Our target was an MmcQ/YjbR family DNA-binding protein from Microbacteriaceae.

Its sequence: MSVDQDNDVLVTSDGLRARGRLFAFMDGNDLVVALPEARARDLIQRAVGYEFEATGHPGRAWVRIRDRQLWSELAREAHEYVGEPPVGGDS

The starting nanobody, numbered sequentially: DVQLQASGGGSVQAGGSLRLSCVASQNIFGIKYMGWYRQVPGSQRERVALIYAGATLYAGSVEGRFTISRDNAKNSIYLQMNNLKPEDSAVYYCRALDGYDYWGQGTQVTVSS

The predicted pose of the binder on its target:
């Protein structure tokens, strides 16, 4: 049974990372989180989140979240998402 | 430079509660990351809880029992620890990251059976 030290949350100047992958950061007064594309689309469709264009982080669906009551839940969800093994690329 | 002073540790029986405080020497309004870590001798420091801007994240072992909070007016963060267990015994450190990585000196928590 492995200890998941690699999936621990690391705080960097750019935001929160796990496994070296950025999953949450602040833009102005809003939290921006990395989520699976289907989840991000659902939040945007429900007007819970707003589309965010993160040119520095291609290949991820970023969602702007203005409702502070949702920040902890969605940050935890984003952490879980990026904590999965990398998909694609030369692993 | 930000200086952090942690306090509120002590000895308590299992099932008890403690509240840790961490006071910063400067206004913390602009600091996005603050958190609590703990360390048992011979082990690495482990993250207990953090606040990032207003989002809170907890280690699985403390979720539901511990609550991190922040009071910008008092330049402080807190860790409310309920239903304490012997495995929670450790030195607890507060941390702030704002260009530089600042750590408090730690406060000892001892939970006896």
């Amino acid at each position: 049974m492995s200890v998941d030290q690699d999936n621990d949350v690391l705080v960097t100047s750019d935001g929160l990372r796990a496994r070296g992958r950025l999953f949450a950061f602040m833009d102005g007064n809003d939290l921006v989180v990395a989520l699976p594309e289907a989840r991000a689309r659902d939040l945007i469709q429900r007007a819970v989140g707003y589309e965010f264009e993160a040119t520095g982080h291609p290949g991820r669906a970023w969602v702007r979240i203005r409702d502070r009551q949702l920040w902890s839940e969605l940050a935890r969800e984003a952490h879980e998402y990026v904590g999965e093994p990398p998909v694609g690329g030369d692993s | 430079d930000v200086q952090l002073q942690a306090s509120g540790g002590g000895s308590v029986q299992a099932g008890g509660s403690l509240r840790l405080s961490c006071v910063a020497s400067q206004n913390i309004f602009g600091i996005k990351y603050m958190g609590w870590y703990r360390q048992v001798p011979g082990s690495q420091r482990e993250r207990v809880a953090l606040i990032y801007a207003g989002a809170t994240l907890y280690a699985g072992s403390v979720e539901g029992r511990f609550t991190i909070s922040r009071d910008n007016a008092k330049n402080s963060i807190y860790l409310q620890m309920n239903n304490l267990k012997p495995e929670d015994s450790a030195v607890y450190y507060c941390r702030a990251l704002d260009g530089y990585d600042y750590w408090g000196q730690g406060t000892q928590v001892t939970v006896s059976s």

Every structure and outcome here was a computer prediction, with nothing measured at the bench.

The first candidate carried p.Leu57Phe in the binder's CDR2, where leucine lay against the target's Val9, Phe23, Ala75 and Arg76. This edit was predicted to leave the nanobody far less able to bind. No reliable binding arrangement emerged, perhaps because a rigid ring could not fit the leucine's space.

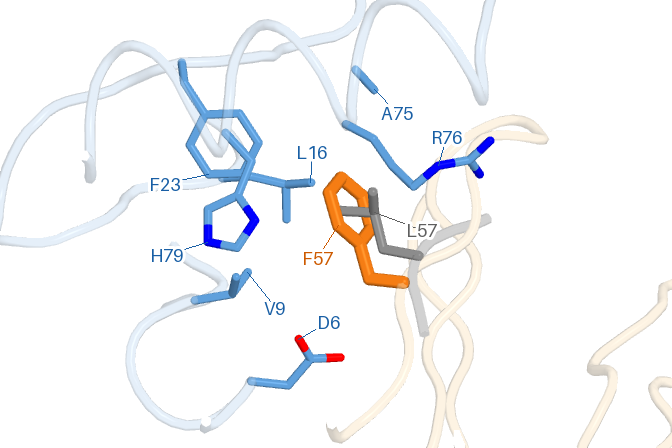
The p.Leu57Phe edit, old side chain gray and new orange, with target residues including Val9, Phe23, Ala75 and Arg76 in blue. In every panel, a dashed line is a polar contact in that particular model; the description keeps to bonds found in a majority of the models.

Next door, p.Thr56Ile replaced a threonine that hydrogen-bonded to target Ser72 through both backbone and side chain. The computed verdict was stabilizing for binding, and this became the current lead. Only the backbone bond remained, so the hydroxyl seemed dispensable, though the contacts did not explain the gain.

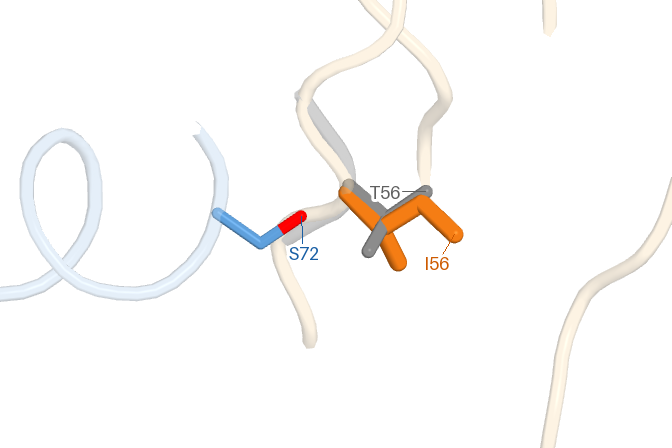
The p.Thr56Ile edit beside target Ser72.

Then came p.Ala55Tyr, at a CDR2 alanine resting on target Trp71. Built into the current lead, it greatly loosened predicted binding. The nanobody could no longer be placed with confidence; tyrosine was probably too large to sit so near the target's helix.

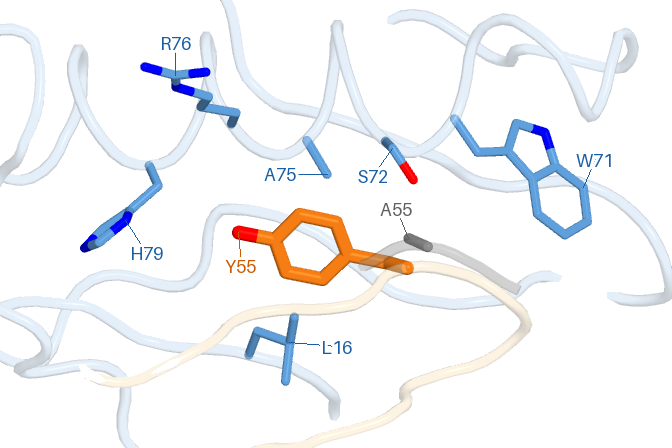
The p.Ala55Tyr edit near target Trp71, Ser72 and Ala75.

Over in CDR3, p.Leu97Phe changed a leucine that touched target Val11. With it in place, the binder was predicted to outperform the current lead, and the edit was kept. Phenylalanine held on to Val11 and added target Thr12, suggesting that its broad ring covered more of that strand.

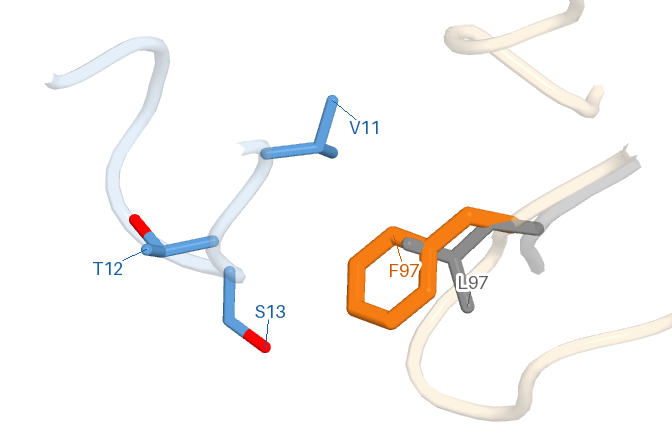
The p.Leu97Phe edit with target Val11, Thr12 and Ser13.

The next candidate paired p.Gly54Tyr, at a CDR2 glycine that grazed target Trp71 and Ser72, with p.Phe97Gln, at the ring covering target Val11 and Thr12. It was expected to be less able to bind than the current lead. Tyr54 met target Arg68 and Trp71, hydrogen-bonding to the arginine, and binder Tyr33 reached target Leu16, but Gln97 lost Thr12. Losing the ring may have outweighed those gains, although neither edit was tried alone.

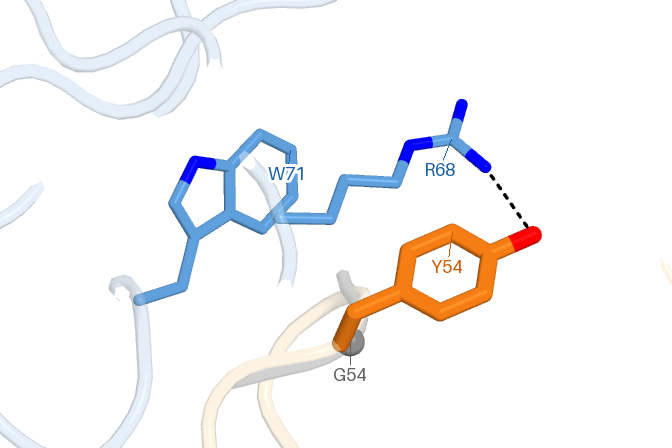
The p.Gly54Tyr edit beside target Arg68 and Trp71.

Another pair was p.Tyr33Phe and p.Tyr52Gly. In CDR1, Tyr33 touched target Val11; in CDR2, Tyr52 lay against target Leu16, Phe25, Met26 and Leu31 and hydrogen-bonded to the Met26 backbone. The modelled verdict was strongly destabilizing, and no dependable complex appeared. Stripping away the well-packed Tyr52 side chain was the likelier cause, but the edits were not separated.

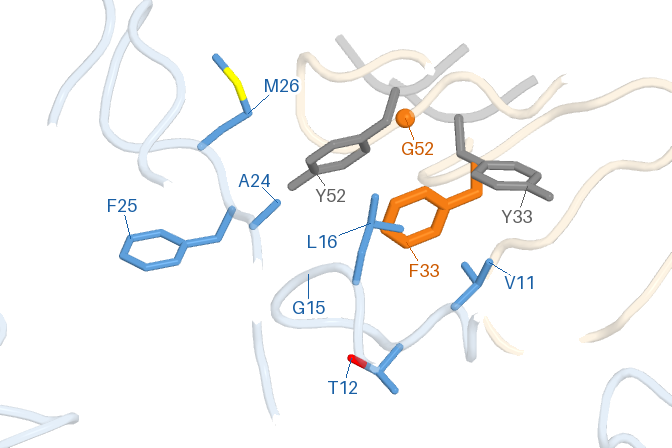
The p.Tyr52Gly and p.Tyr33Phe edits with target Val11, Leu16, Phe25 and Met26.

The edit p.Tyr52Trp gave that same hydrophobic patch a larger ring in place of tyrosine. Introduced into the current lead, it weakened predicted binding. Tryptophan added target Gly15 and Ala24 but gave up the bond to Met26, and the extra packing apparently did not compensate.

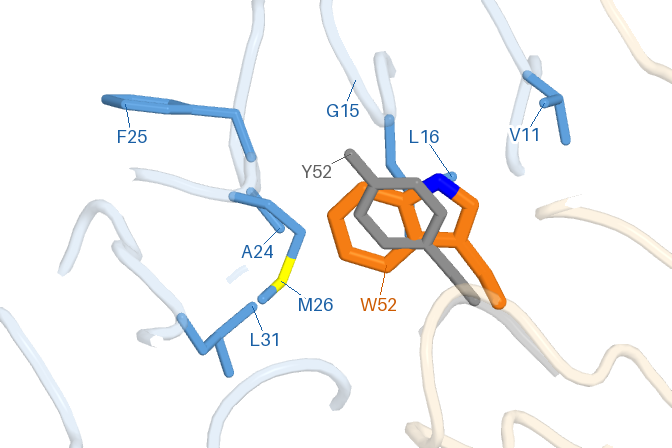
The p.Tyr52Trp edit among target Gly15, Leu16, Ala24 and Met26.

The following candidate combined p.Tyr52Trp, on that patch, with p.Ala55Val, at the alanine touching target Trp71. With both in place, the binder outperformed the current lead in the prediction and succeeded it. Trp52 covered target Leu16, Ala24, Phe25, Met26 and Leu31, while Val55 reached target Leu31, Trp71 and Ala75; binder Leu57 lost target Val9. Since tryptophan alone had hurt, valine made the difference in this setting, perhaps by filling a gap too small for tyrosine.

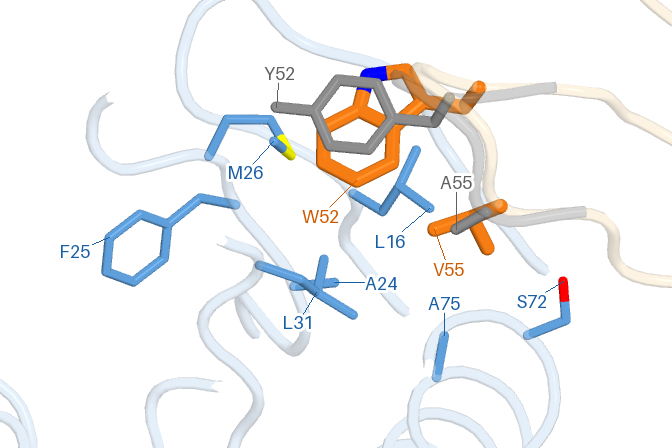
The p.Tyr52Trp and p.Ala55Val edits with target Leu16, Met26, Leu31 and Ala75.

Next, p.Trp52Val replaced the ring spanning target Leu16, Ala24, Phe25, Met26 and Leu31. This was predicted to leave the nanobody much less able to bind. Valine kept only Leu16, the binder shifted, and its Leu57 regained target Val9. A short side chain seemed unable to bridge these strands.

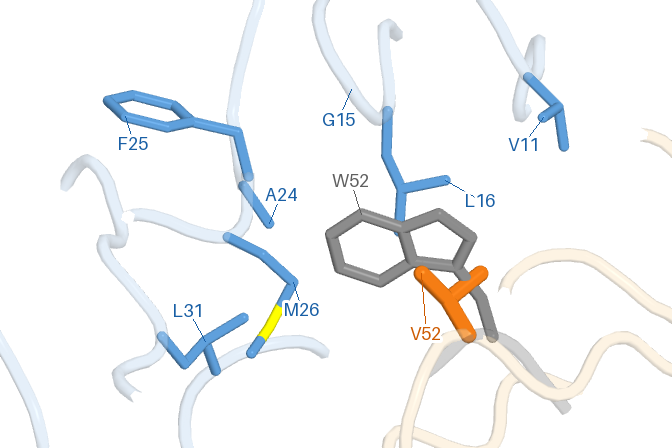
The p.Trp52Val edit among target Leu16, Phe25, Met26 and Leu31.

Back in CDR1, p.Tyr33Arg changed the tyrosine resting on target Val11. The computed verdict was heavily destabilizing. Arg33 still touched Val11, but the binder's framework Arg47 lost its salt bridge to target Asp8. Binder Arg47 and Leu50 also stopped packing against target Val9, although Arg47 now bonded to its backbone. The added positive charge may have unsettled this neighbourhood.

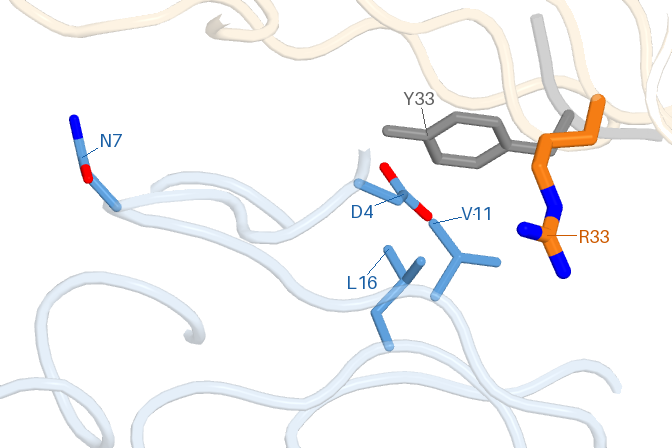
The p.Tyr33Arg edit near target Asp4, Asn7, Val11 and Leu16.

In CDR3, p.Arg95Tyr replaced an arginine that only brushed target Val11. Engineered into the current lead, it sharply loosened modelled binding. Tyrosine made equally little contact, while binder Leu50 moved from target Val9 to Val11, Val55 lost target Ala75, and Tyr33 bonded to the target's Thr12 backbone. The arginine's contribution was probably indirect.

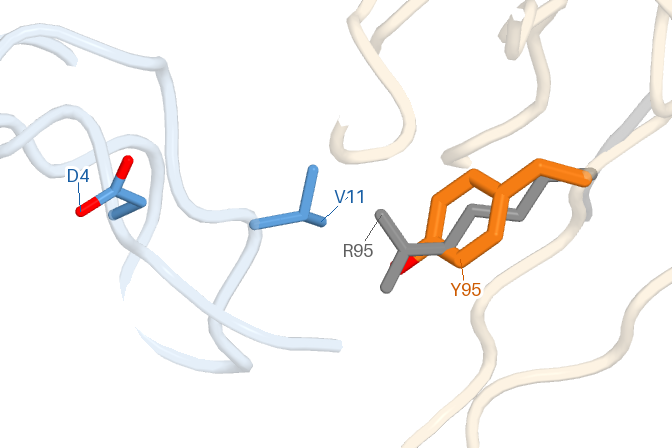
The p.Arg95Tyr edit with target Asp4 and Val11.

Then p.Tyr33Leu, at the contact with target Val11, came with p.Ile56Phe, at the backbone bond to target Ser72. With these in place, the binder was expected to underperform the current lead. Both interactions survived, while binder Val55 lost target Ala75 and Leu57 regained target Val9. The contacts did not reveal which edit was responsible.

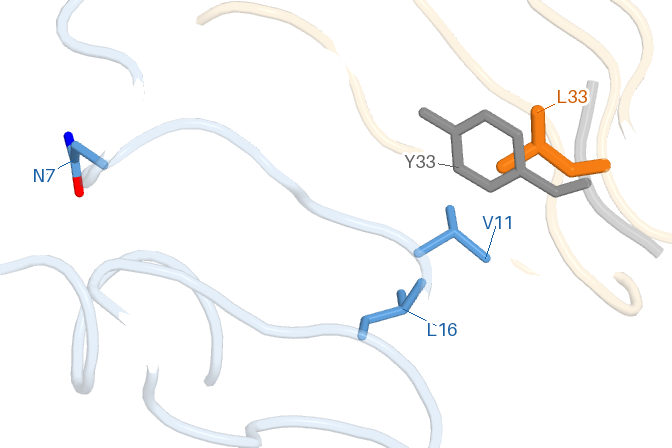
The p.Tyr33Leu edit near target Asn7, Val11 and Leu16.

The edit p.Leu57Met changed the leucine lying against target Phe23, Ala75 and Arg76. It was predicted to leave the nanobody about as able to bind, and the current lead stayed. Methionine touched target Val9 and His79 instead; its flexibility may have allowed a fit that phenylalanine could not find.

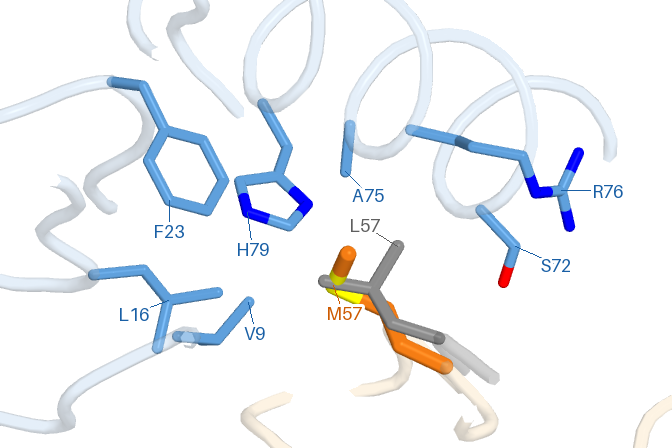
The p.Leu57Met edit among target Val9, Phe23, Arg76 and His79.

Next, p.Arg95Asn put a short, neutral side chain where arginine skimmed target Val11. The predicted verdict was severely destabilizing, with no trustworthy placement of the binder. As tyrosine had also fared badly, arginine's charge or its support of the binder's own structure may have mattered.

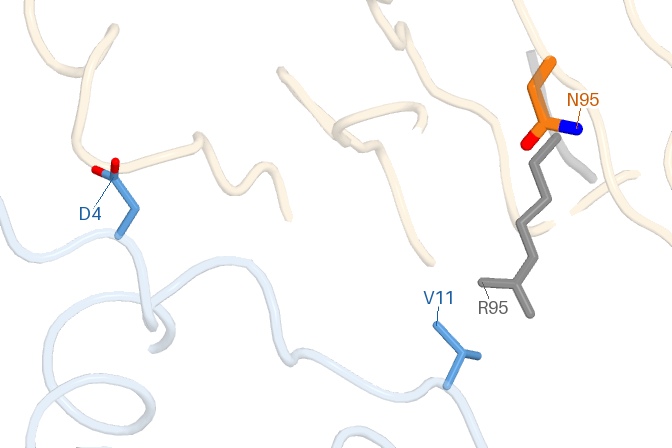
The p.Arg95Asn edit with target Asp4 and Val11.

With p.Tyr33Val, a small branched residue replaced the ring on target Val11. Built into the current lead, it roughly preserved computed binding and was not kept. Val33 still touched Val11, now joined by binder Trp52, while Val55 lost target Ala75. An aromatic ring seemed unnecessary here.

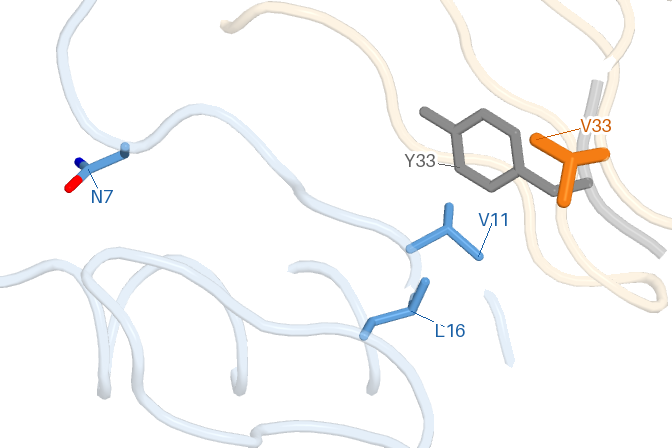
The p.Tyr33Val edit near target Asn7, Val11 and Leu16.

The edit p.Tyr33Gly removed the side chain touching target Val11 altogether. With it in place, the binder was predicted to roughly match the current lead, which stood. Gly33 made no lasting contact, but binder Leu50 moved from target Val9 to Val11, possibly compensating.

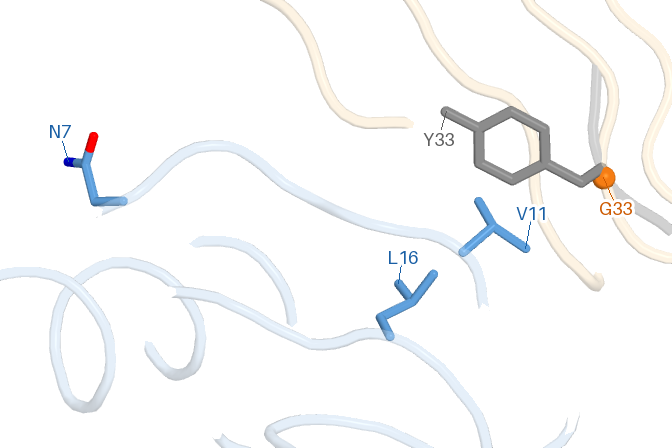
The p.Tyr33Gly edit near target Asn7, Val11 and Leu16.

The best design overall therefore carried p.Tyr52Trp, p.Ala55Val, p.Thr56Ile and p.Leu97Phe. It was predicted to bind far better than the start, with moderate confidence in its interface.

Its sequence: DVQLQASGGGSVQAGGSLRLSCVASQNIFGIKYMGWYRQVPGSQRERVALIWAGVILYAGSVEGRFTISRDNAKNSIYLQMNNLKPEDSAVYYCRAFDGYDYWGQGTQVTVSS

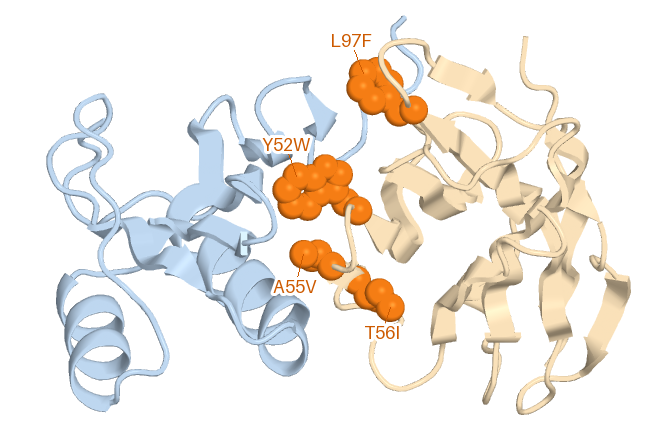
The whole final complex, target pale blue and binder pale orange, with the changed side chains as orange spheres.

So what did this target want? The predictions favored a closely fitted, hydrophobic CDR2. That meant a large aromatic at binder position 52 across the target's strands, with tryptophan paying off only alongside valine at 55; isoleucine at 56, its backbone bonded to target Ser72; and leucine or methionine at 57. Elsewhere in the binder, they favored Phe97 over target Val11 and Thr12, keeping Arg95, and probably the salt bridge from Arg47 to target Asp8. Position 33 tolerated tyrosine, valine or glycine. The things to avoid were a small residue at 52, bulky rings at 55 or 57, and arginine at 33.